The starting design is a 118-residue nanobody (VHH) set against a c-type cytochrome from Neisseria, possibly a single domain of that protein. Nothing here has been tested at the bench: all structures and binding effects are model predictions.

Target sequence: MPLTAEEEAKVKAGPSKASNKEDQIKLGKAVYNANCMACHGAEGKGVEGAFPPLANSDYLKADPKRGIHAILKGLSGKITVNGKEYNSVMPAVALNDEDTANVLTYILNSFNNGGGQIHAADVAKERGK

Starting nanobody: QVQLVETGGGLVQPGGSLKLSCAASGSDFRIFYSGWYRQAPGKQRELVATMFGERPIISEDSVKGRFTISRDNAKNTVYLQMNSLKPEDTAVYYCNAVVSGYPRRLYWGQGTQVTVSS

Computed backbone of the complex, before any changes:
């Protein structure tokens, strides 16, 4: 879906201090397309056996902080998502706290994950650990 | 249709070297992601190394500094260079890959035996 002129202007202006969920979702979509879509797909379906789904993900729904940790530090080792095992490597993604919060809020609200909101402060807290 | 074939396994003495190849054949496509795994008798399959796009990652601590993963895009092949081999490296080695330009799915090879023995 192409961005509106308003959405395009926000992306061109760089990271914004988005405080509401709707703005985070718009900005997060741009971050997702640039950093996540190549592996996880436009609909977040992943690749069975290689890249876990982000859509309808029991893994992320159980603890959204897992999404923060995956971006900040990467993810390796065996995990189970929606009853299927994955043993691949996801490298850390070099995103700032606001972009991380925006993309995770987008994921929680766009791929049948039940909603939610991640704030840049939540990301900063996990990054400091 | 994509087929992955591992070659390069065999019997080698401790301290020796082997270079495994994972060649992808079939339609025009490029390996997007690939991994090397191994399964020793009586053990579960474990991840050894990953080629994430052009970025090599060694996942198994016991092989860091001894194993190197690389790729040759012209041959659509991923390699695992194994140096200073030890008896505990004995296993069937498998490659897998996700390729670009297809309905995206994971492909596995049939495996190649590596035996490190005196």
């Amino acid at each position: 879906m192409p961005l509106t002129a308003e959405e395009e202007a926000k992306v061109k202006a760089g990271p914004s201090k988005a405080s509401n969920k709707e703005d985070q979702i718009k900005l997060g979509k741009a971050v997702y397309n640039a950093n996540c879509m190549a592996c996880h797909g436009a609909e977040g379906k992943g690749v069975e056996g290689a890249f876990p789904p982000l859509a309808n993900s029991d893994y992320l729904k159980a603890d959204p902080k897992r999404g923060i940790h995956a971006i900040l530090k990467g993810l390796s080792g065996k995990i189970t998502v929606n009853g299927k095992e994955y043993n691949s490597v996801m490298p850390a993604v070099a995103l700032n706290d606001e972009d991380t919060a925006n993309v995770l809020t987008y994921i929680l609200n766009s791929f049948n994950n039940g909603g939610g909101q991640i704030h840049a402060a939540d990301v900063a807290k996990e990054r400091g650990k | 249709q994509v087929q992955l074939v591992e070659t390069g396994g065999g019997l080698v003495q401790p301290g020796g070297s082997l270079k495994l190849s994972c060649a992808a054949s079939g339609s025009d496509f490029r390996i997007f992601y690939s991994g090397w795994y191994r399964q020793a008798p009586g053990k579960q399959r474990e991840l050894v190394a990953t080629m994430f796009g052009e970025r090599p990652i060694i996942s198994e601590d016991s092989v860091k500094g001894r194993f190197t993963i690389s790729r040759d895009n012209a041959k659509n092949t991923v390699y695992l260079q194994m140096n200073s081999l030890k008896p505990e490296d004995t296993a069937v080695y498998y490659c897998n890959a996700v390729v670009s330009g297809y309905p995206r799915r994971l492909y596995w090879g049939q495996g190649t035996q590596v035996t490190v023995s005196s």

Residues are numbered sequentially along each chain, without an antibody numbering scheme. The nanobody covers the target's helical Ala38 and Cys39 and several nearby loops. In CDR1, Phe32 rests against target Ala38, Cys39 and Phe51, while Tyr33 meets Phe51 and hydrogen bonds to Ser88. In CDR2, Phe52, Arg55 and Ile57 together cover target Cys39, Val89 and Pro91. In CDR3, Val98, Arg104 and Leu106 reach target Ala38, Cys39 and the loop from Val47 to Phe51. From the framework, Tyr37 hydrogen bonds to the backbone of target Asn87, Gln44 hydrogen bonds to Lys78, and Leu47 leans on Ser88.

Each variant is built on, and compared with, the best design so far, called the parent.

## Variant 1: positions 52 and 59

The swaps are p.Phe52Ile and p.Ser59Thr. In CDR2, Phe52 lies against target Cys39 and Pro91, and Ser59 grazes Val89. The variant is predicted to bind more weakly than the parent. Thr59 gains contact with target Val89, but Ile52 keeps only Pro91, and the hydrogen bonds from binder Tyr33 and Tyr37 disappear. Isoleucine may be too short to span the ring's partners, though the swaps are not separated here.

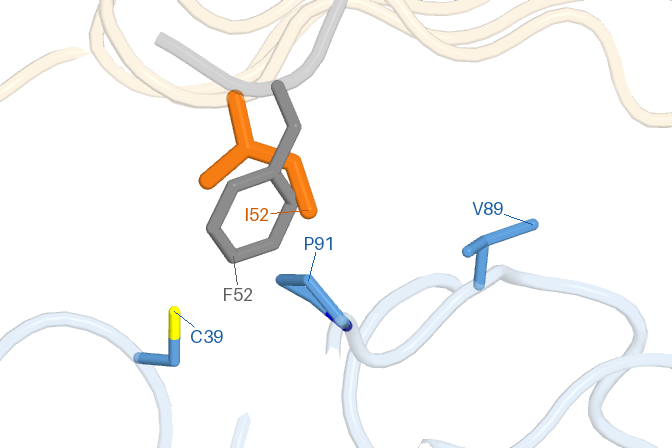
Close-up of p.Phe52Ile, with the old side chain in gray, the new one in orange and target Cys39, Val89 and Pro91 in blue. The close-ups each come from a single predicted structure, whose polar contacts are dashed; only those that persist from model to model count as bonds in the text.

## Variant 2: position 33

In CDR1, p.Tyr33Trp replaces a residue that touches target Phe51 and hydrogen bonds to Ser88. The predicted verdict is reduced binding. The nanobody takes a different pose, with Trp33 against target Cys39 and Phe51 and bonded to the Val89 backbone. The Ser88 bond is gone, suggesting that the bulkier ring cannot stand in for tyrosine and its hydroxyl.

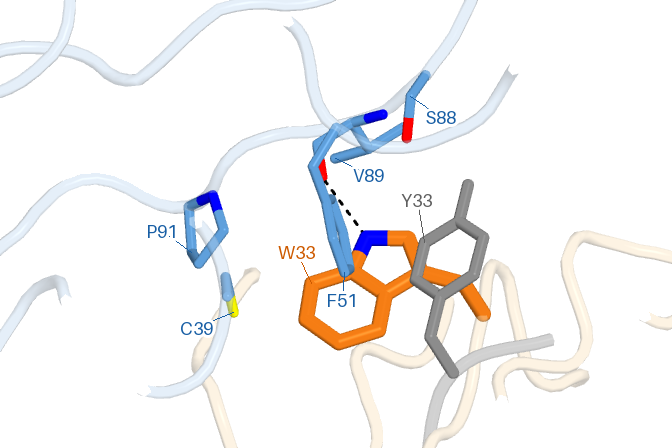
Close-up of p.Tyr33Trp with target Cys39, Phe51, Ser88, Val89 and Pro91.

## Variant 3: position 59

Here p.Ser59Val changes the CDR2 serine that skims target Val89. The model flags it as probably indistinguishable from the parent, which stays. Val59 makes a fuller nonpolar contact with Val89, but this apparently adds little.

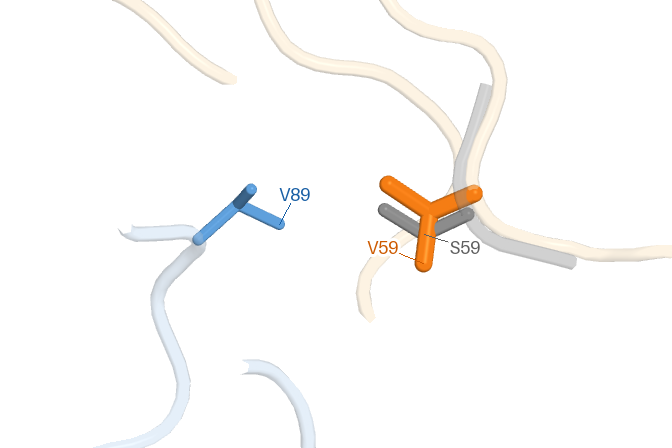
Close-up of p.Ser59Val beside target Val89.

## Variant 4: positions 33 and 52

This variant combines p.Tyr33His and p.Phe52Asn. Binder Tyr33 engages target Phe51 and Ser88, and Phe52 covers Cys39 and Pro91. Predicted engagement with the target fades sharply. The model finds no reliable placement, so new contacts cannot be read. Smaller, more polar side chains plausibly suit this largely nonpolar surface poorly, but either swap could be responsible.

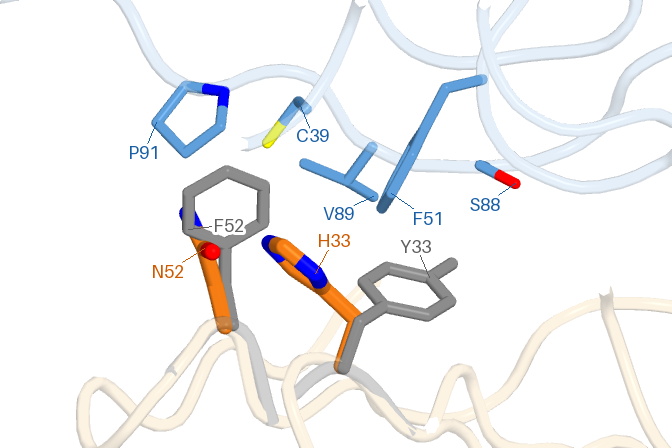
The p.Tyr33His and p.Phe52Asn variant laid onto the parent's pose, near target Cys39, Phe51, Ser88 and Pro91.

## Variant 5: positions 98 and 105

Both p.Val98Asn and p.Arg105Tyr fall in CDR3, where Val98 presses against target Phe51 and Arg105 brushes Val47. When the pair is modeled, the complex is strongly destabilized. No dependable pose emerges. A polar amide may be a poor neighbor for the Phe51 ring, although the tyrosine's share is unknown.

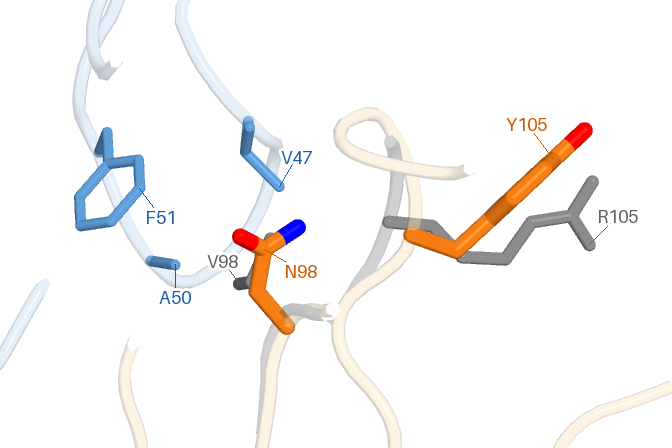
The p.Val98Asn and p.Arg105Tyr variant laid onto the parent's pose, near target Val47, Ala50 and Phe51.

## Variant 6: position 106

The swap p.Leu106His alters the CDR3 leucine lying over target Gly49 and Ala50. The variant is expected to bind much more weakly than the parent. Its position on the target becomes uncertain. Glycine and alanine have no polar side chains to offer, so this stretch probably prefers a nonpolar cover.

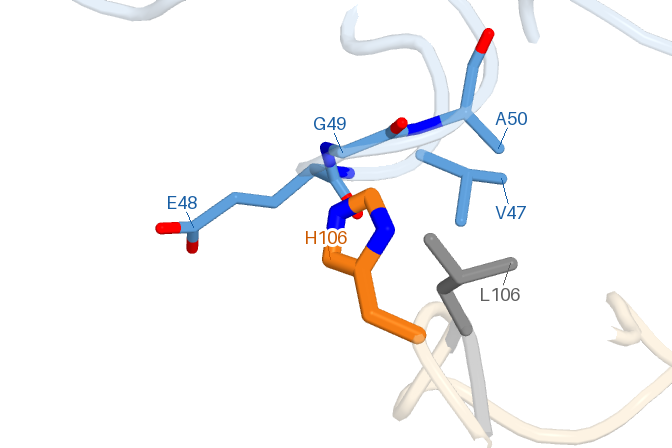
The p.Leu106His variant laid onto the parent's pose, beside target Val47, Glu48, Gly49 and Ala50.

## Variant 7: positions 99 and 100

The swaps p.Val99Phe and p.Ser100Asn change CDR3 residues that have no lasting contact with the target. The computed verdict is improved binding, and this variant becomes the parent. Neither new residue settles against the target, so contacts do not explain the gain. One or both may influence the loop's shape.

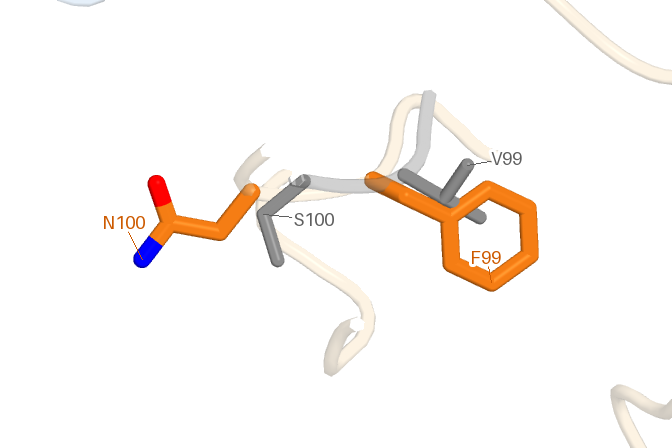
Close-up of p.Val99Phe and p.Ser100Asn, with no target residue near enough to draw.

## Variant 8: position 104

In CDR3, p.Arg104Gly removes a side chain from a residue that hydrogen bonds to the backbone of target Ala38 and Cys39 and lies along Val47. The prediction flags it as probably far looser than the parent.

Gly104 makes a backbone-to-backbone bond with target Ala38, and the pose shifts. Binder Tyr33, Leu47 and Val98 pick up target Cys39, Val89 and Ala38, respectively. However, binder Phe32 leaves target Phe51, and Tyr33 and Tyr37 lose their bonds to Ser88 and Asn87. Arginine's long reach and hydrogen bond donors seem to hold the whole nanobody in register.

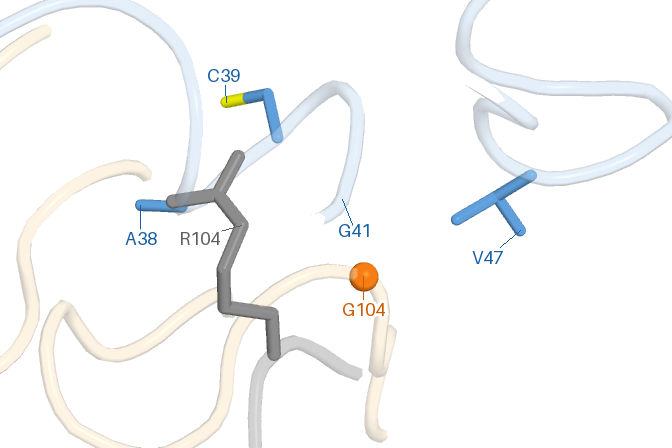
Close-up of p.Arg104Gly, with the parent laid onto the new pose, near target Ala38, Cys39, Gly41 and Val47.

## Variant 9: position 105

The swap p.Arg105Glu reverses the charge of a CDR3 residue that only glances off target Val47. Modeled engagement with the target falls steeply. The variant cannot be placed with confidence, and so slight an original contact does not explain the drop.

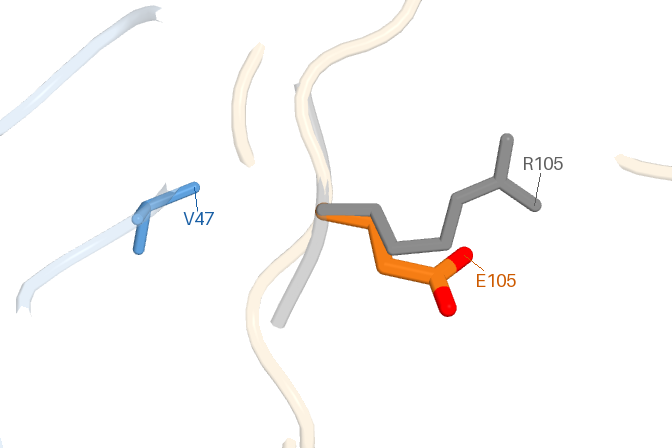
The p.Arg105Glu variant laid onto the parent's pose, beside target Val47.

## Variant 10: position 102

Here p.Tyr102Lys replaces a CDR3 ring that makes no consistent target contact. When it is modeled, the complex is stabilized, and the swap joins Phe99 and Asn100 in the new parent. Lys102 also stays clear of the target. Lysine generally suits exposed positions, but the contacts give no reason for the gain.

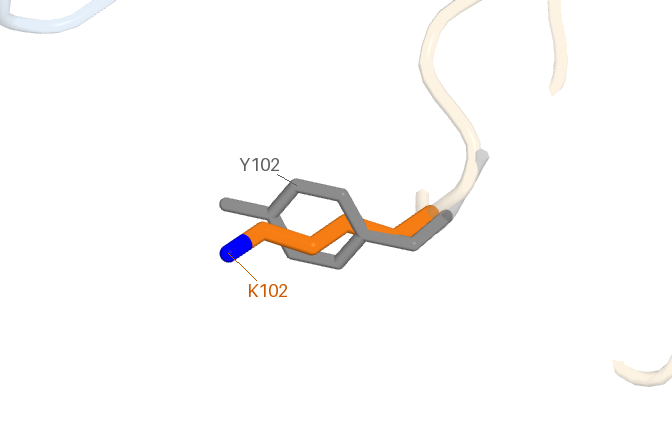
Close-up of p.Tyr102Lys, with no target residue close enough to show.

## Variant 11: positions 98 and 99

This variant pairs p.Val98Ile with p.Phe99Asp in CDR3. Val98 touches target Phe51, while Phe99 has no regular partner. Binding is predicted to be far weaker than the parent's. No trustworthy pose results. Isoleucine could crowd Phe51, or aspartate could disturb the loop, and the pair cannot distinguish these possibilities.

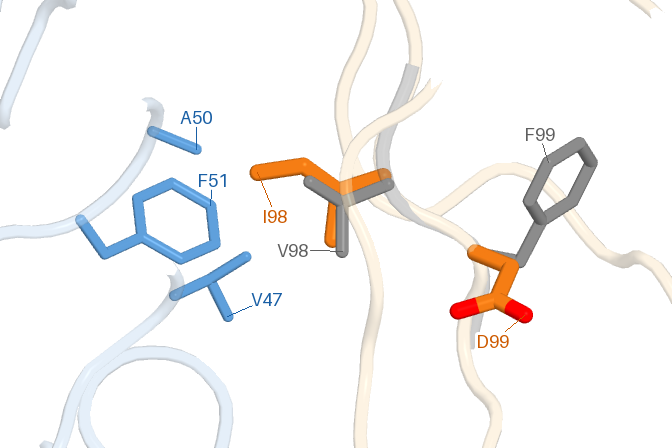
The p.Val98Ile and p.Phe99Asp variant laid onto the parent's pose, near target Val47, Ala50 and Phe51.

## Variant 12: position 104

The swap p.Arg104Gly returns, now in the parent carrying Lys102. Arg104 still bonds to the backbone of target Ala38 and Cys39 and contacts Val47. The predicted verdict is greatly reduced binding.

The pose shifts again, with Gly104 bonded to the target's Ala38 backbone. Binder Phe32 trades target Phe51 for Asn35, and Tyr33 and Leu47 gain Cys39 and Val89, but the bonds to Ser88 and Asn87 break. The same losses in two backgrounds support an anchoring role for the arginine.

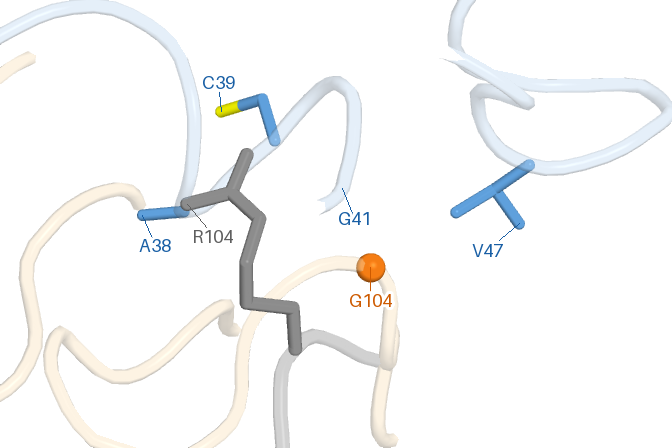
Close-up of p.Arg104Gly, with the parent superimposed on the new pose, beside target Ala38, Cys39, Gly41 and Val47.

## Variant 13: positions 50 and 53

In CDR2, p.Thr50Leu changes a residue in marginal contact with target Val89, and p.Gly53Arg adds a side chain where there is no stable contact. The model flags the pair as probably looser than the parent. Leu50 sits against target Val89, and Arg53 just reaches Ala38. The extra contact does not pay, perhaps because leucine fits the space less well, though neither swap is isolated.

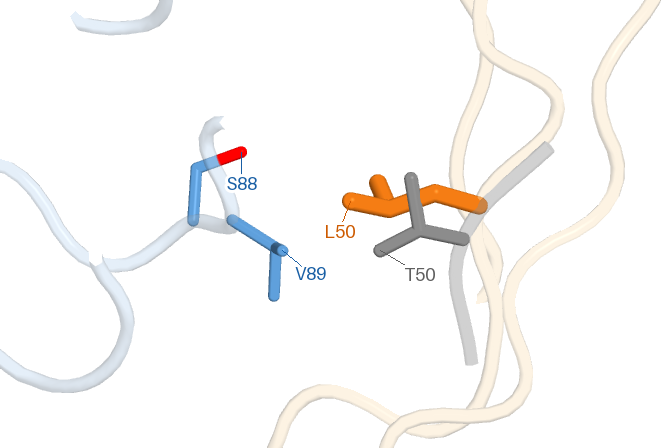
Close-up of p.Thr50Leu with target Ser88 and Val89.

## Variant 14: positions 53 and 105

This variant joins p.Gly53Arg in CDR2 with p.Arg105Glu in CDR3. Gly53 has no settled partner, and Arg105 grazes target Val47. Engagement with the target is predicted to intensify, and both swaps are carried into the new parent.

Arg53 lightly touches target Ala38, Glu105 still skims Val47, and binder Leu47 regains contact with Ser88. These small changes hardly explain the result. Since p.Arg105Glu alone fares very poorly in an earlier parent, its effect seems to depend on context, possibly the positive charge added by Arg53 and Lys102.

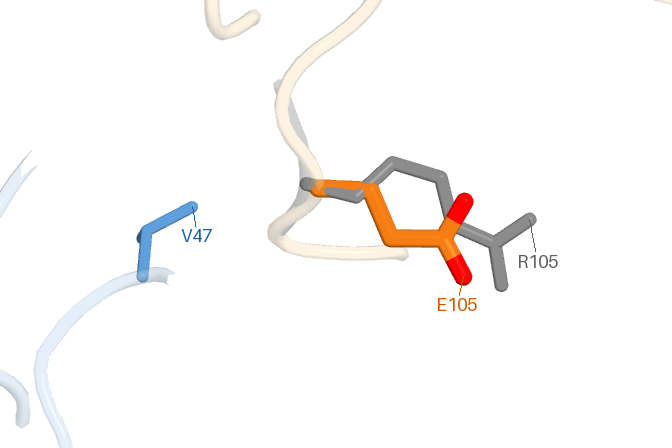
Close-up of p.Arg105Glu beside target Val47.

## Variant 15: positions 32 and 33

The swaps p.Phe32Glu and p.Tyr33Glu replace adjacent CDR1 rings. Phe32 covers target Ala38, Cys39 and Phe51. Tyr33 now lies against target Phe51 and Ser88, hydrogen bonding to Ser88 and the Val89 backbone. In the model, the complex is severely destabilized. No convincing pose remains, probably because the pair exchanges broad aromatic contact for negative charges that are costly to bury.

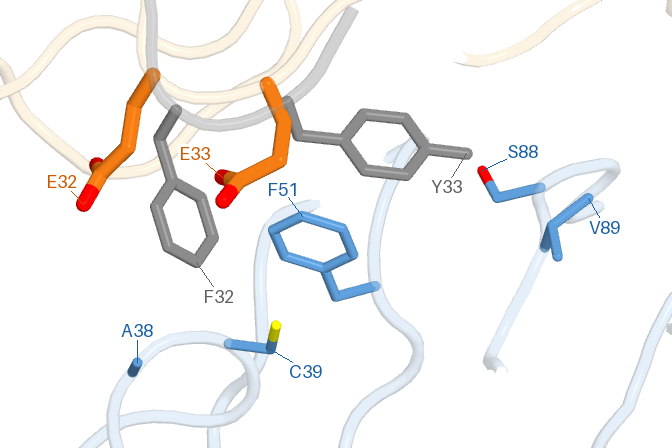
The p.Phe32Glu and p.Tyr33Glu variant laid onto the parent's pose, near target Ala38, Cys39, Phe51, Ser88 and Val89.

## Variant 16: positions 52 and 106

Here p.Phe52Ile accompanies p.Leu106Asp. Binder Phe52 spans target Cys39 and Pro91, and Leu106 covers Gly49 and Ala50. The variant is expected to show much weaker binding than the parent. The model cannot settle on a placement. The outcome fits the earlier losses involving Ile52 and a polar residue at 106, without showing how much each contributes.

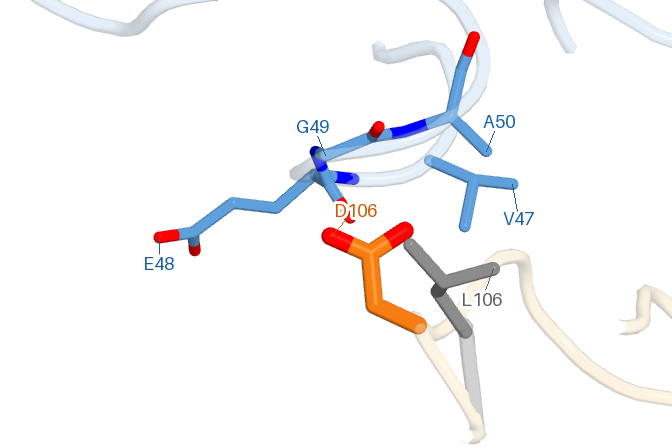
The p.Phe52Ile and p.Leu106Asp variant laid onto the parent's pose, showing position 106 near target Val47, Glu48, Gly49 and Ala50.

## Variant 17: position 50

The swap p.Thr50Met lengthens the CDR2 residue that brushes target Val89. The computed verdict is sharply reduced binding. There is no reliable pose to inspect, but methionine may need more room than this position offers.

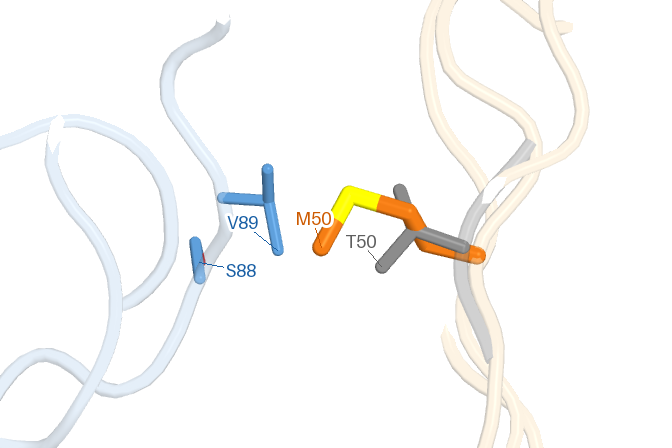
The p.Thr50Met variant laid onto the parent's pose, near target Ser88 and Val89.

## Variant 18: position 50

With p.Thr50Ser, the same residue beside target Val89 keeps its hydroxyl and loses a methyl group. The prediction flags it as probably looser than the parent. Ser50 retains the faint contact, so contacts do not explain the loss. Alongside the leucine and methionine variants, this suggests that threonine's compact, branched shape fits best.

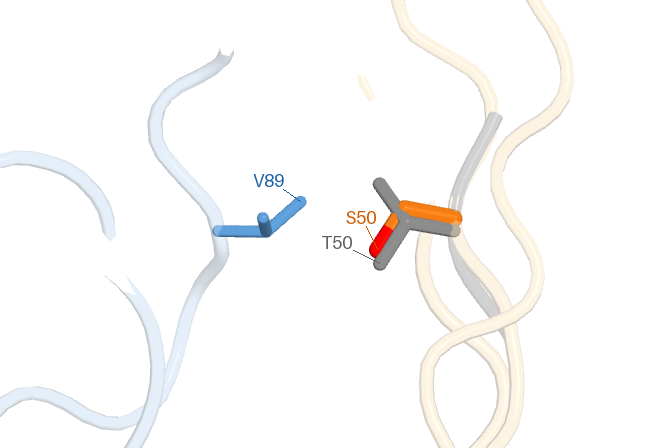
Close-up of p.Thr50Ser beside target Val89.

## The resulting design

The best design overall is variant 14, carrying p.Gly53Arg, p.Val99Phe, p.Ser100Asn, p.Tyr102Lys and p.Arg105Glu. It is predicted to bind far better than the start, with a confidently modeled interface.

Final nanobody: QVQLVETGGGLVQPGGSLKLSCAASGSDFRIFYSGWYRQAPGKQRELVATMFRERPIISEDSVKGRFTISRDNAKNTVYLQMNSLKPEDTAVYYCNAVFNGKPRELYWGQGTQVTVSS

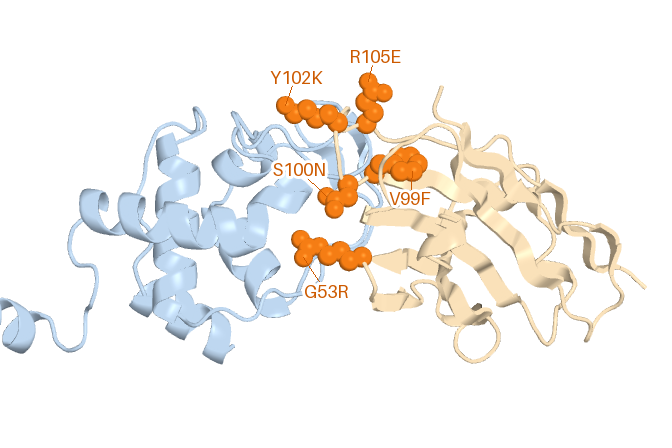
The final complex, with the target in pale blue, the binder in pale orange and the side chains that differ from the start as orange spheres.

## What this target wants

The predictions favor keeping the original interface. Aromatic binder residues Phe32, Tyr33 and Phe52 cover target Ala38, Cys39, Phe51 and Pro91, with Tyr33 also bonding to Ser88 and Val89. Arg104 supplies a long donor for the backbone of target Ala38 and Cys39. Nonpolar Val98 suits target Phe51, Leu106 suits Gly49 and Ala50, and compact Thr50 is preferred beside Val89. Binder Tyr37, Gln44, Leu47, Arg55 and Ile57 also make contacts, but are never varied.

The predicted gains come from positions with little or no target contact, mostly in CDR3. Only Lys102 earns credit alone, while Phe99 with Asn100 and Arg53 with Glu105 are supported as pairs. The predictions argue against replacing the nonpolar contacts with polar or acidic side chains, enlarging Tyr33, resizing Thr50, stripping Arg104, or moving Glu105 into another background without checking it.